# Mutational analysis of a minibinder against a DUF6378 domain-containing protein

The target was a DUF6378 domain-containing protein. Its binding site was a mostly helical surface on which hydrophobic and aromatic side chains lay among polar and charged ones.

Target sequence: MLSTEILEKVKKLVSSDRAKQNGDIVENHENIGRLWSGYLQNKTKLNINILPEDVANLMVLLKIARSQGGAFNLDDFVDMTGYSAIAGQITSKRHELGDTLGVSNDKKANNK

Starting minibinder, 83 residues: SNNERALKTMKKMFSKNFGLTFDPTDDAAKIIEALKNSDNPDAKEFFGKYQAAKKAVDDALGDSDDEDTLILALGIAITIFFA

Folding the sequences together gives this model.
């Protein structure tokens, strides 16, 4: 399967039509982040705050690990591409809101 | 507590996505029973994920139905189903 064909499968997977079947993708990642944060805070006693983009990035790591164990399954690569796109969507929105509200990380990057 | 916050988030997700109704004091066992008995096709699919997650937890940690174990299995199933 060509990489462009994989991208077309990813587009269908993360589309708003698919989100209607399993709920809002971004909201789900927010809620999962809350659950993971609670688990880790209870275990470590540290104030850990797992953001929704962290959930998506950690799901990429999960799919990488699964792609290395067992029989070949193209869905692992489709899924990790989808989660990377979701992480990008969430992160770009956060950056947009930071610029709109005057809270941008650009100054930190420029102050070497 | 962290368990109470986790249950609140789970109840919100299941209410929104499966149309279930929960008491604020419902524990993990009550939530699982509601999922098991639901006629909603998505809740039926989710319950299958829960059963697989619970088996995996039992295999790894030893059989237990304590509140912490049920919440862990629910959390794994939520991640699989909703992420």
């Amino acid at each position: 399967m060509l990489s462009t064909e994989i991208l077309e499968k990813v587009k269908k997977l993360v589309s708003s039509d698919r989100a209607k079947q399993n709920g809002d993708i971004v909201e789900n990642h927010e809620n999962i982040g809350r659950l993971w944060s609670g688990y880790l805070q209870n275990k470590t006693k540290l104030n850990i705050n797992i953001l929704p983009e962290d959930v998506a990035n950690l799901m990429v790591l999960l799919k990488i690990a699964r792609s290395q164990g067992g029989a070949f399954n193209l869905d692992d690569f489709v899924d990790m591409t989808g989660y990377s796109a979701i992480a990008g969507q969430i992160t770009s929105k956060r950056h947009e809101l930071g610029d709109t509200l005057g809270v941008s990380n650009d100054k930190k990057a420029n102050n070497k | 507590s962290n368990n109470e916050r986790a249950l609140k988030t789970m109840k919100k997700m299941f209410s929104k996505n499966f149309g279930l109704t929960f008491d604020p004091t419902d524990d993990a066992a009550k939530i699982i029973e509601a999922l098991k008995n639901s006629d909603n096709p998505d809740a039926k699919e989710f319950f299958g994920k829960y059963q697989a997650a619970k088996k995996a937890v039992d295999d790894a940690l030893g059989d237990s139905d304590d509140e912490d174990t049920l919440i862990l299995a629910l959390g794994i199933a939520i991640t699989i189903f909703f992420a």

The binder met the target mainly through helices 1 and 4. Each variant was made from, and compared with, the best design so far, called the template. All structures and effects on binding were computational judgments drawn from modelled interfaces, and none was measured.

## 1. Thr9Tyr

Thr9Tyr was predicted to be strongly deleterious. In the template, Thr9 on binder helix 1 rested against target Asn31 and Leu35. With tyrosine there, the binder could not be placed reliably on the target, which suggested that the ring was too large for the space between the helices. Thr9 was retained.

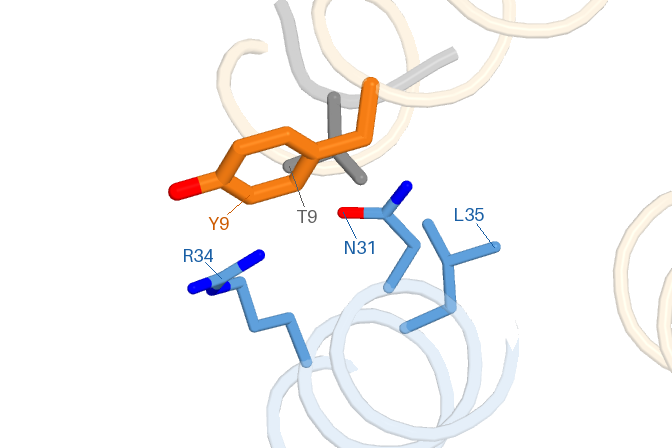
Thr9Tyr near target Asn31, Arg34 and Leu35, with the old side chain in gray, the new one in orange and target residues in blue. In every panel, a dashed line is a polar contact in that particular model; the text counts only contacts that most of the models share.

## 2. Thr79Leu

The Thr79Leu variant was a far poorer predicted binder and was set aside. Thr79, on binder helix 4, had both packed against target Trp36 and hydrogen-bonded to it, whereas the variant gave no dependable model of the complex. Leucine is larger and has no hydroxyl group, so crowding, loss of the bond or both may have been responsible.

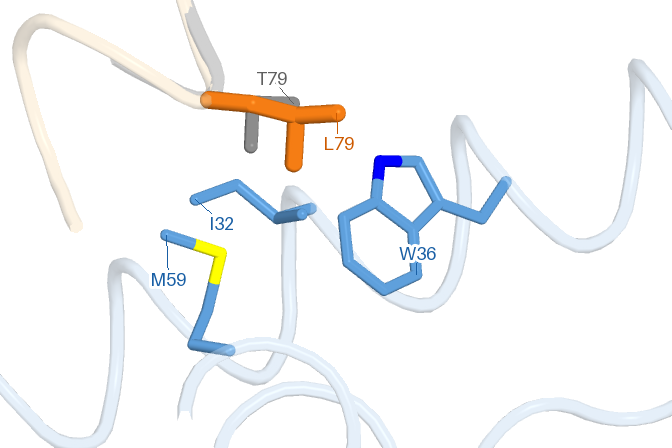
Thr79Leu laid onto the template's pose, with target Ile32, Trp36 and Met59.

## 3. Ala6Ile

Ala6Ile was expected to enhance affinity. Ala6, on binder helix 1, had only grazed target Leu35, while isoleucine reached target Gly38. Binder Asn3 also gained a hydrogen bond to target Asn42. Glycine leaves a shallow hollow on a helix surface, and the branched hydrophobic side chain probably filled it. This variant became the template.

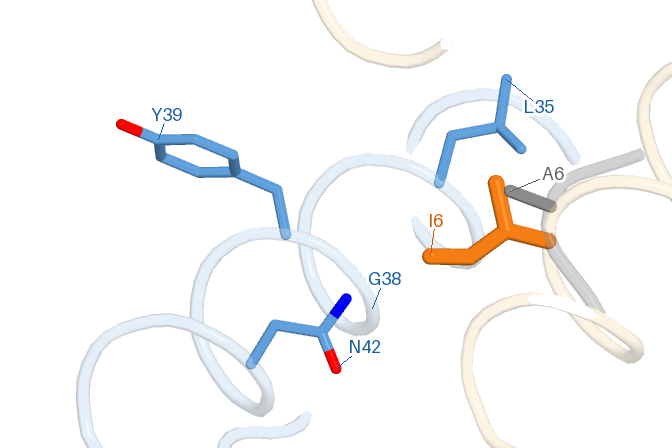
Ala6Ile with target Leu35, Gly38, Tyr39 and Asn42.

## 4. Ile80Asp

Ile80Asp outperformed the template in silico and was carried forward. Neither residue at this position on binder helix 4 made a persistent contact with the target, so the contacts did not explain the gain.

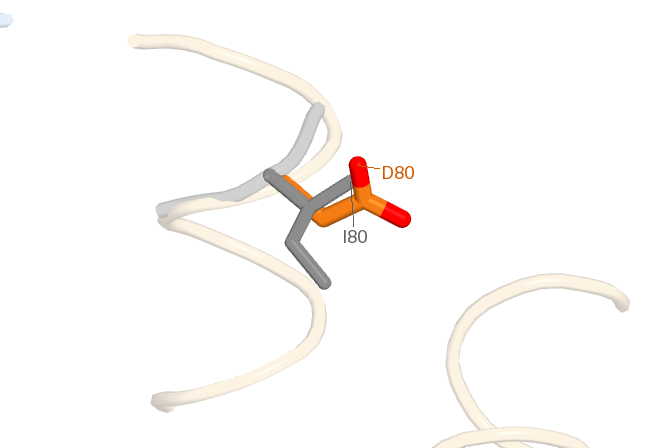
Ile80Asp, with no target residue close enough to be drawn.

## 5. Ile6Tyr

Ile6Tyr was predicted to weaken binding greatly. The tyrosine kept the contact with target Gly38, added one with Leu35 and hydrogen-bonded to the backbone of Tyr39. Elsewhere, however, binder Asn3 lost its bond to target Asn42, and binder Leu72 and Thr79 lost their packing against target Tyr39 and Trp36, respectively. The ring may have wedged the partners apart, gaining local contacts at the expense of the wider interface. Ile6 stayed.

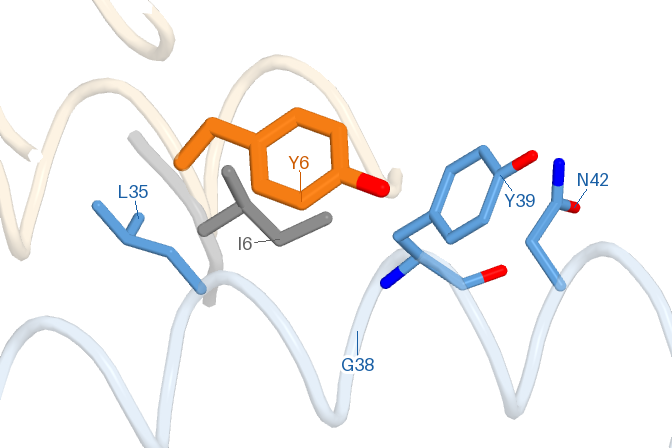
Ile6Tyr beside target Leu35, Gly38, Tyr39 and Asn42.

## 6. Ala29Ser

Ala29Ser was predicted to be neutral and was not adopted. The position lay on binder helix 2, where neither alanine nor serine engaged the target consistently. Binder Thr79 picked up a contact with target Met59, without evident benefit.

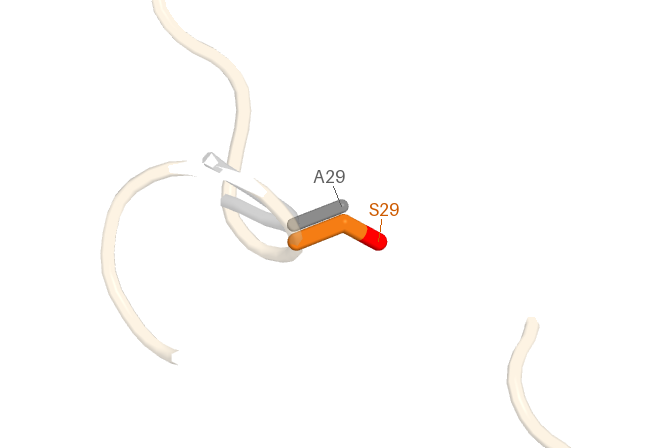
Ala29Ser, with no target residue within drawing range.

## 7. Ile78Asn

A large drop in affinity was expected for Ile78Asn. Ile78, on binder helix 4, had lain against target Leu35, and the variant had no well-defined bound arrangement. A polar amide is costly to bury against leucine, whose side chain offers no hydrogen bond in return, and this probably accounted for the loss. The template kept Ile78.

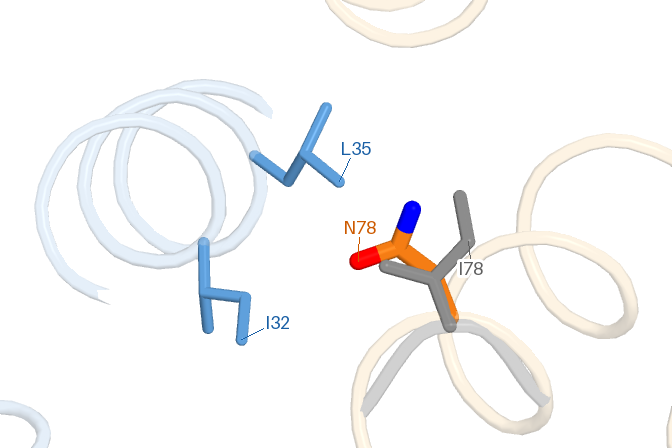
Ile78Asn with target Ile32 and Leu35.

## 8. Asn17Leu

Asn17Leu underperformed severely in silico and was discarded. Asn17, on binder helix 1, had made only glancing contact with target Asn22 and Asn28, yet its replacement left the binder's placement uncertain. Such light contacts did not explain so large an effect, although leucine may have been poorly suited to these polar neighbours.

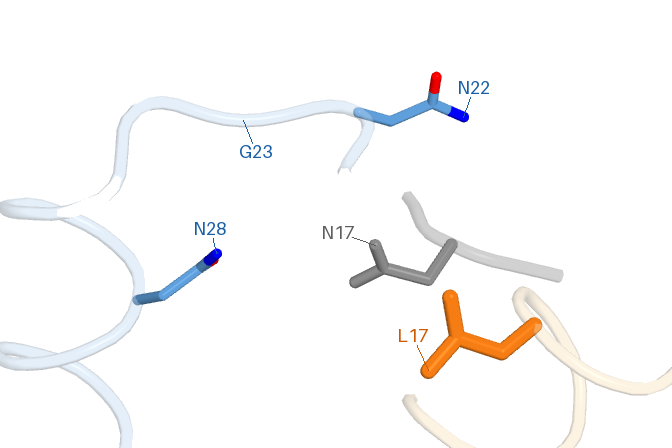
Asn17Leu near target Asn22, Gly23 and Asn28.

## 9. Phe82Ile

Phe82Ile gave a much poorer predicted binder. Phe82, at the end of binder helix 4, had packed against target Asn28, and no trustworthy complex emerged with isoleucine. A flat ring can cover a surface that a shorter, β-branched side chain cannot, so hydrophobicity alone was apparently insufficient. Phe82 was retained.

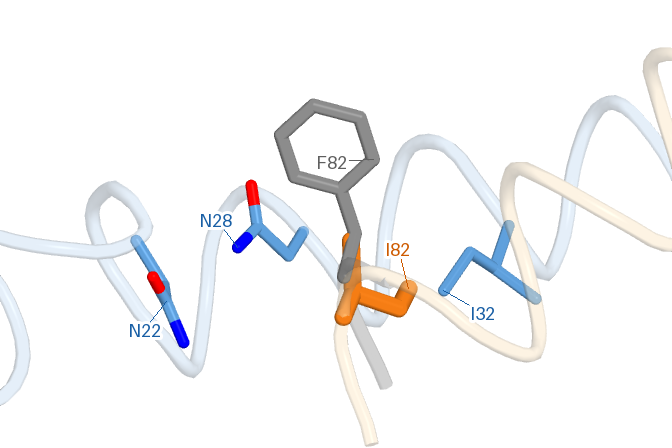
Phe82Ile laid onto the template's pose, with target Asn22, Asn28 and Ile32.

## 10. Gly75Ile

Gly75Ile was predicted to strengthen binding. Gly75, on binder helix 4, had no lasting contact with the target, but isoleucine reached target Leu35, joining binder Thr9, Met10 and Ile78 around that residue. It probably filled a gap in this cluster, and replacing a flexible glycine may also have steadied the helix. The new template carried Ala6Ile + Ile80Asp + Gly75Ile.

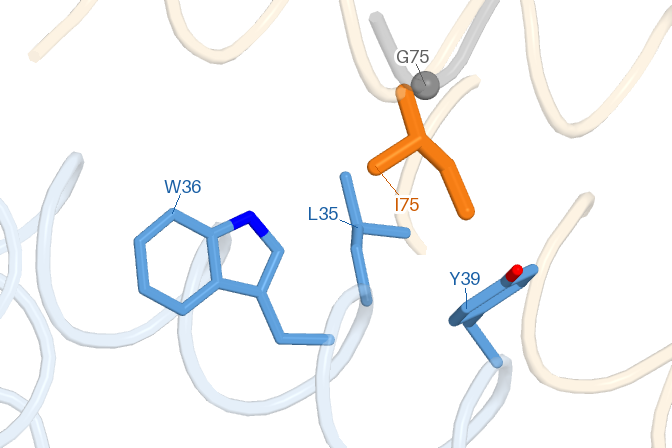
Gly75Ile with target Leu35, Trp36 and Tyr39.

## 11. Thr9Ile

Thr9Ile performed about as well as the template in silico. Isoleucine preserved the contacts with target Asn31 and Leu35 and added one with Arg34, while binder Lys16 ceased to pack against target Glu27. Threonine and isoleucine are both β-branched, and the contrast with tyrosine suggested that compact shape mattered more here than a hydroxyl group. Thr9 remained.

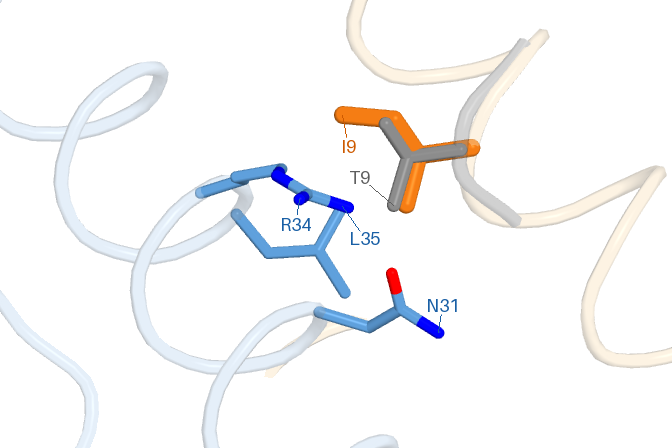
Thr9Ile beside target Asn31, Arg34 and Leu35.

## 12. Ile75Tyr

Ile75Tyr was expected to reduce affinity sharply. Where isoleucine had fitted against target Leu35, tyrosine left the binder without a reliable docked position. Taken with the glycine result, this implied a space of limited size, with room for an aliphatic side chain but not for a long, polar-tipped ring. Ile75 was kept.

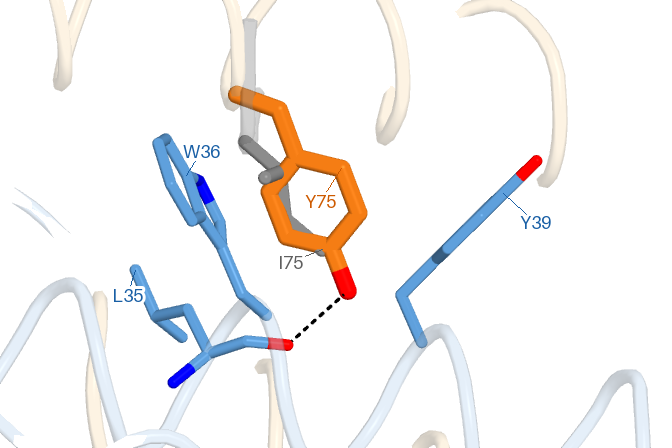
Ile75Tyr near target Leu35, Trp36 and Tyr39.

## 13. Ala83Leu

Predicted binding was essentially unchanged by Ala83Leu. The binder's last residue, just beyond helix 4, kept its backbone hydrogen bond to target Tyr83, and the leucine additionally touched target His29, Ile32, Trp36, Val55 and Met59. Binder Ile78 also gained contact with target Ile32. Why this extra packing brought no advantage was unclear, and the mutation was not carried forward.

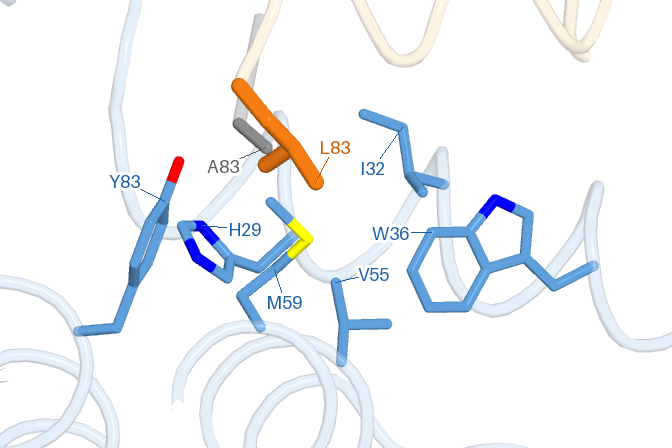
Ala83Leu among target His29, Ile32, Trp36, Val55, Met59 and Tyr83.

## 14. Lys12Asn

Lys12Asn was predicted to be neutral. Lys12, on binder helix 1, had placed its positive charge near target Arg34. Asparagine removed that pairing but formed no stable contact of its own. Any repulsion was probably mild, perhaps because both long side chains could turn toward solvent. The template was unchanged.

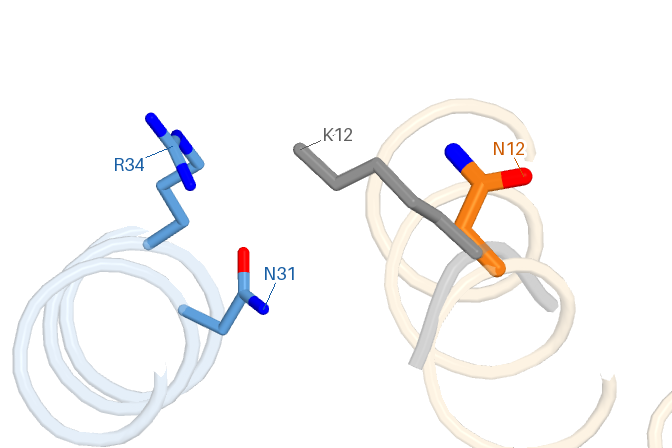
Lys12Asn with target Asn31 and Arg34.

## 15. Thr79Tyr

In silico, Thr79Tyr underperformed by a wide margin. Tyrosine packed against target Ile32, Trp36 and Met59 but lacked threonine's hydrogen bond to Trp36, and binder Asn2 lost its bond to the backbone of target Gly38. Since leucine had also fared badly, this position appeared to need a small side chain with a hydroxyl close to the backbone. Thr79 stayed.

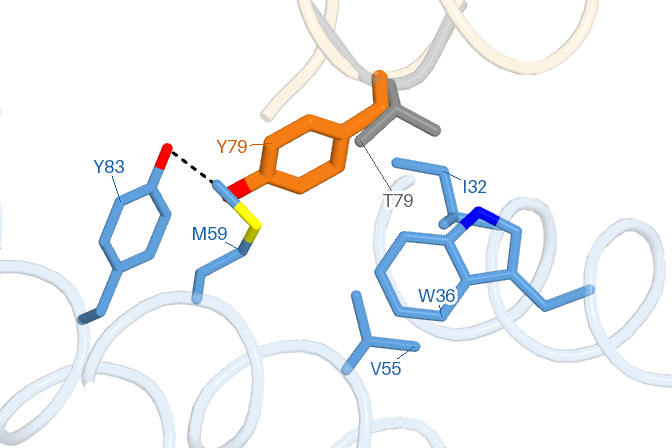
Thr79Tyr among target Ile32, Trp36, Val55, Met59 and Tyr83.

## 16. Phe81Tyr

No appreciable change in affinity was expected from Phe81Tyr. Phe81, on binder helix 4, only brushed target Asn22, and tyrosine made similarly faint contact with target Gln21 and Asn22. The added hydroxyl seemed to find no firm partner at this edge of the interface, and Phe81 was retained.

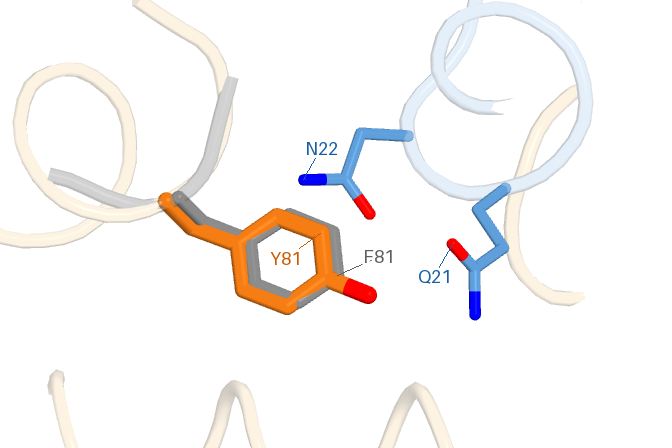
Phe81Tyr near target Gln21 and Asn22.

## 17. Lys12His

The Lys12His variant was a comparable predicted binder and did not replace the template. Histidine exchanged the like-charge pairing with target Arg34 for a hydrogen bond to target Glu27, and binder Ala83 gained a backbone hydrogen bond to target Arg18. With lysine, asparagine and histidine all faring alike, binder position 12 appeared to contribute little.

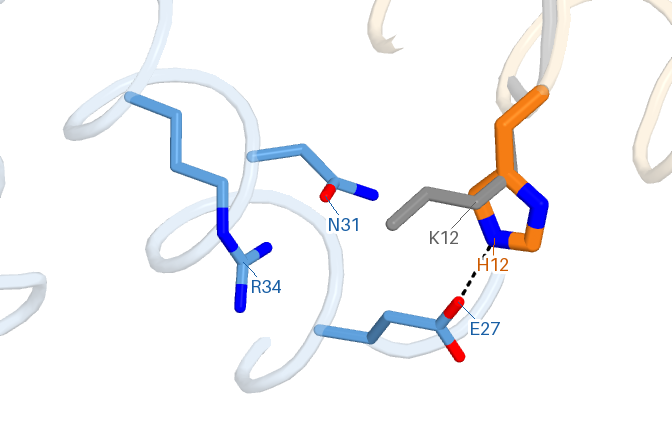
Lys12His with target Glu27, Asn31 and Arg34.

## The final design

The best design was variant 10, which combined Ala6Ile + Gly75Ile + Ile80Asp. It was a far better predicted binder than the starting sequence, and its interface was modelled with confidence.

Final sequence: SNNERILKTMKKMFSKNFGLTFDPTDDAAKIIEALKNSDNPDAKEFFGKYQAAKKAVDDALGDSDDEDTLILALIIAITDFFA

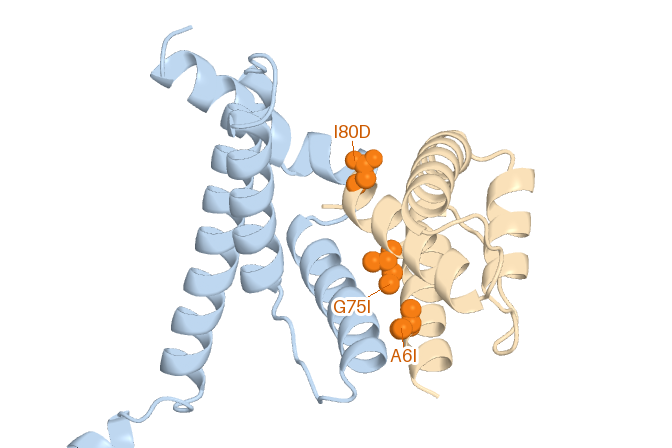
The whole final complex, with the target in pale blue, the binder in pale orange and the side chains of Ala6Ile + Gly75Ile + Ile80Asp as orange spheres.

## What the target wanted from a binder

The predictions favored close packing around target Leu35, supplied by binder Met10, Ile75 and Ile78 and a compact β-branched residue at position 9. Nearby, they favored isoleucine at binder position 6 over target Gly38, with binder Leu72 lying against target Tyr39. Threonine was preferred at binder position 79, where it hydrogen-bonded to target Trp36, and phenylalanine at 82, against target Asn22 and Asn28.

Polar contacts bordered this core. Binder Asn2 and Asn3 bonded to target Asn42, binder Lys16 formed a salt bridge with target Glu27, and the backbone of binder Ala83 bonded to target Tyr83, although no mutation tested these bonds directly. Binder Asn17 and Asp80 were also favored, for reasons the contacts left open, while positions 12, 29, 81 and 83 tolerated the substitutions tried.

The predictions argued against tyrosine at binder positions 6, 9, 75 and 79, leucine at 17 and 79, asparagine at 78 and isoleucine at 82. Overall, they favored side chains matched in size and polarity to their surroundings over those that simply touched more of the target.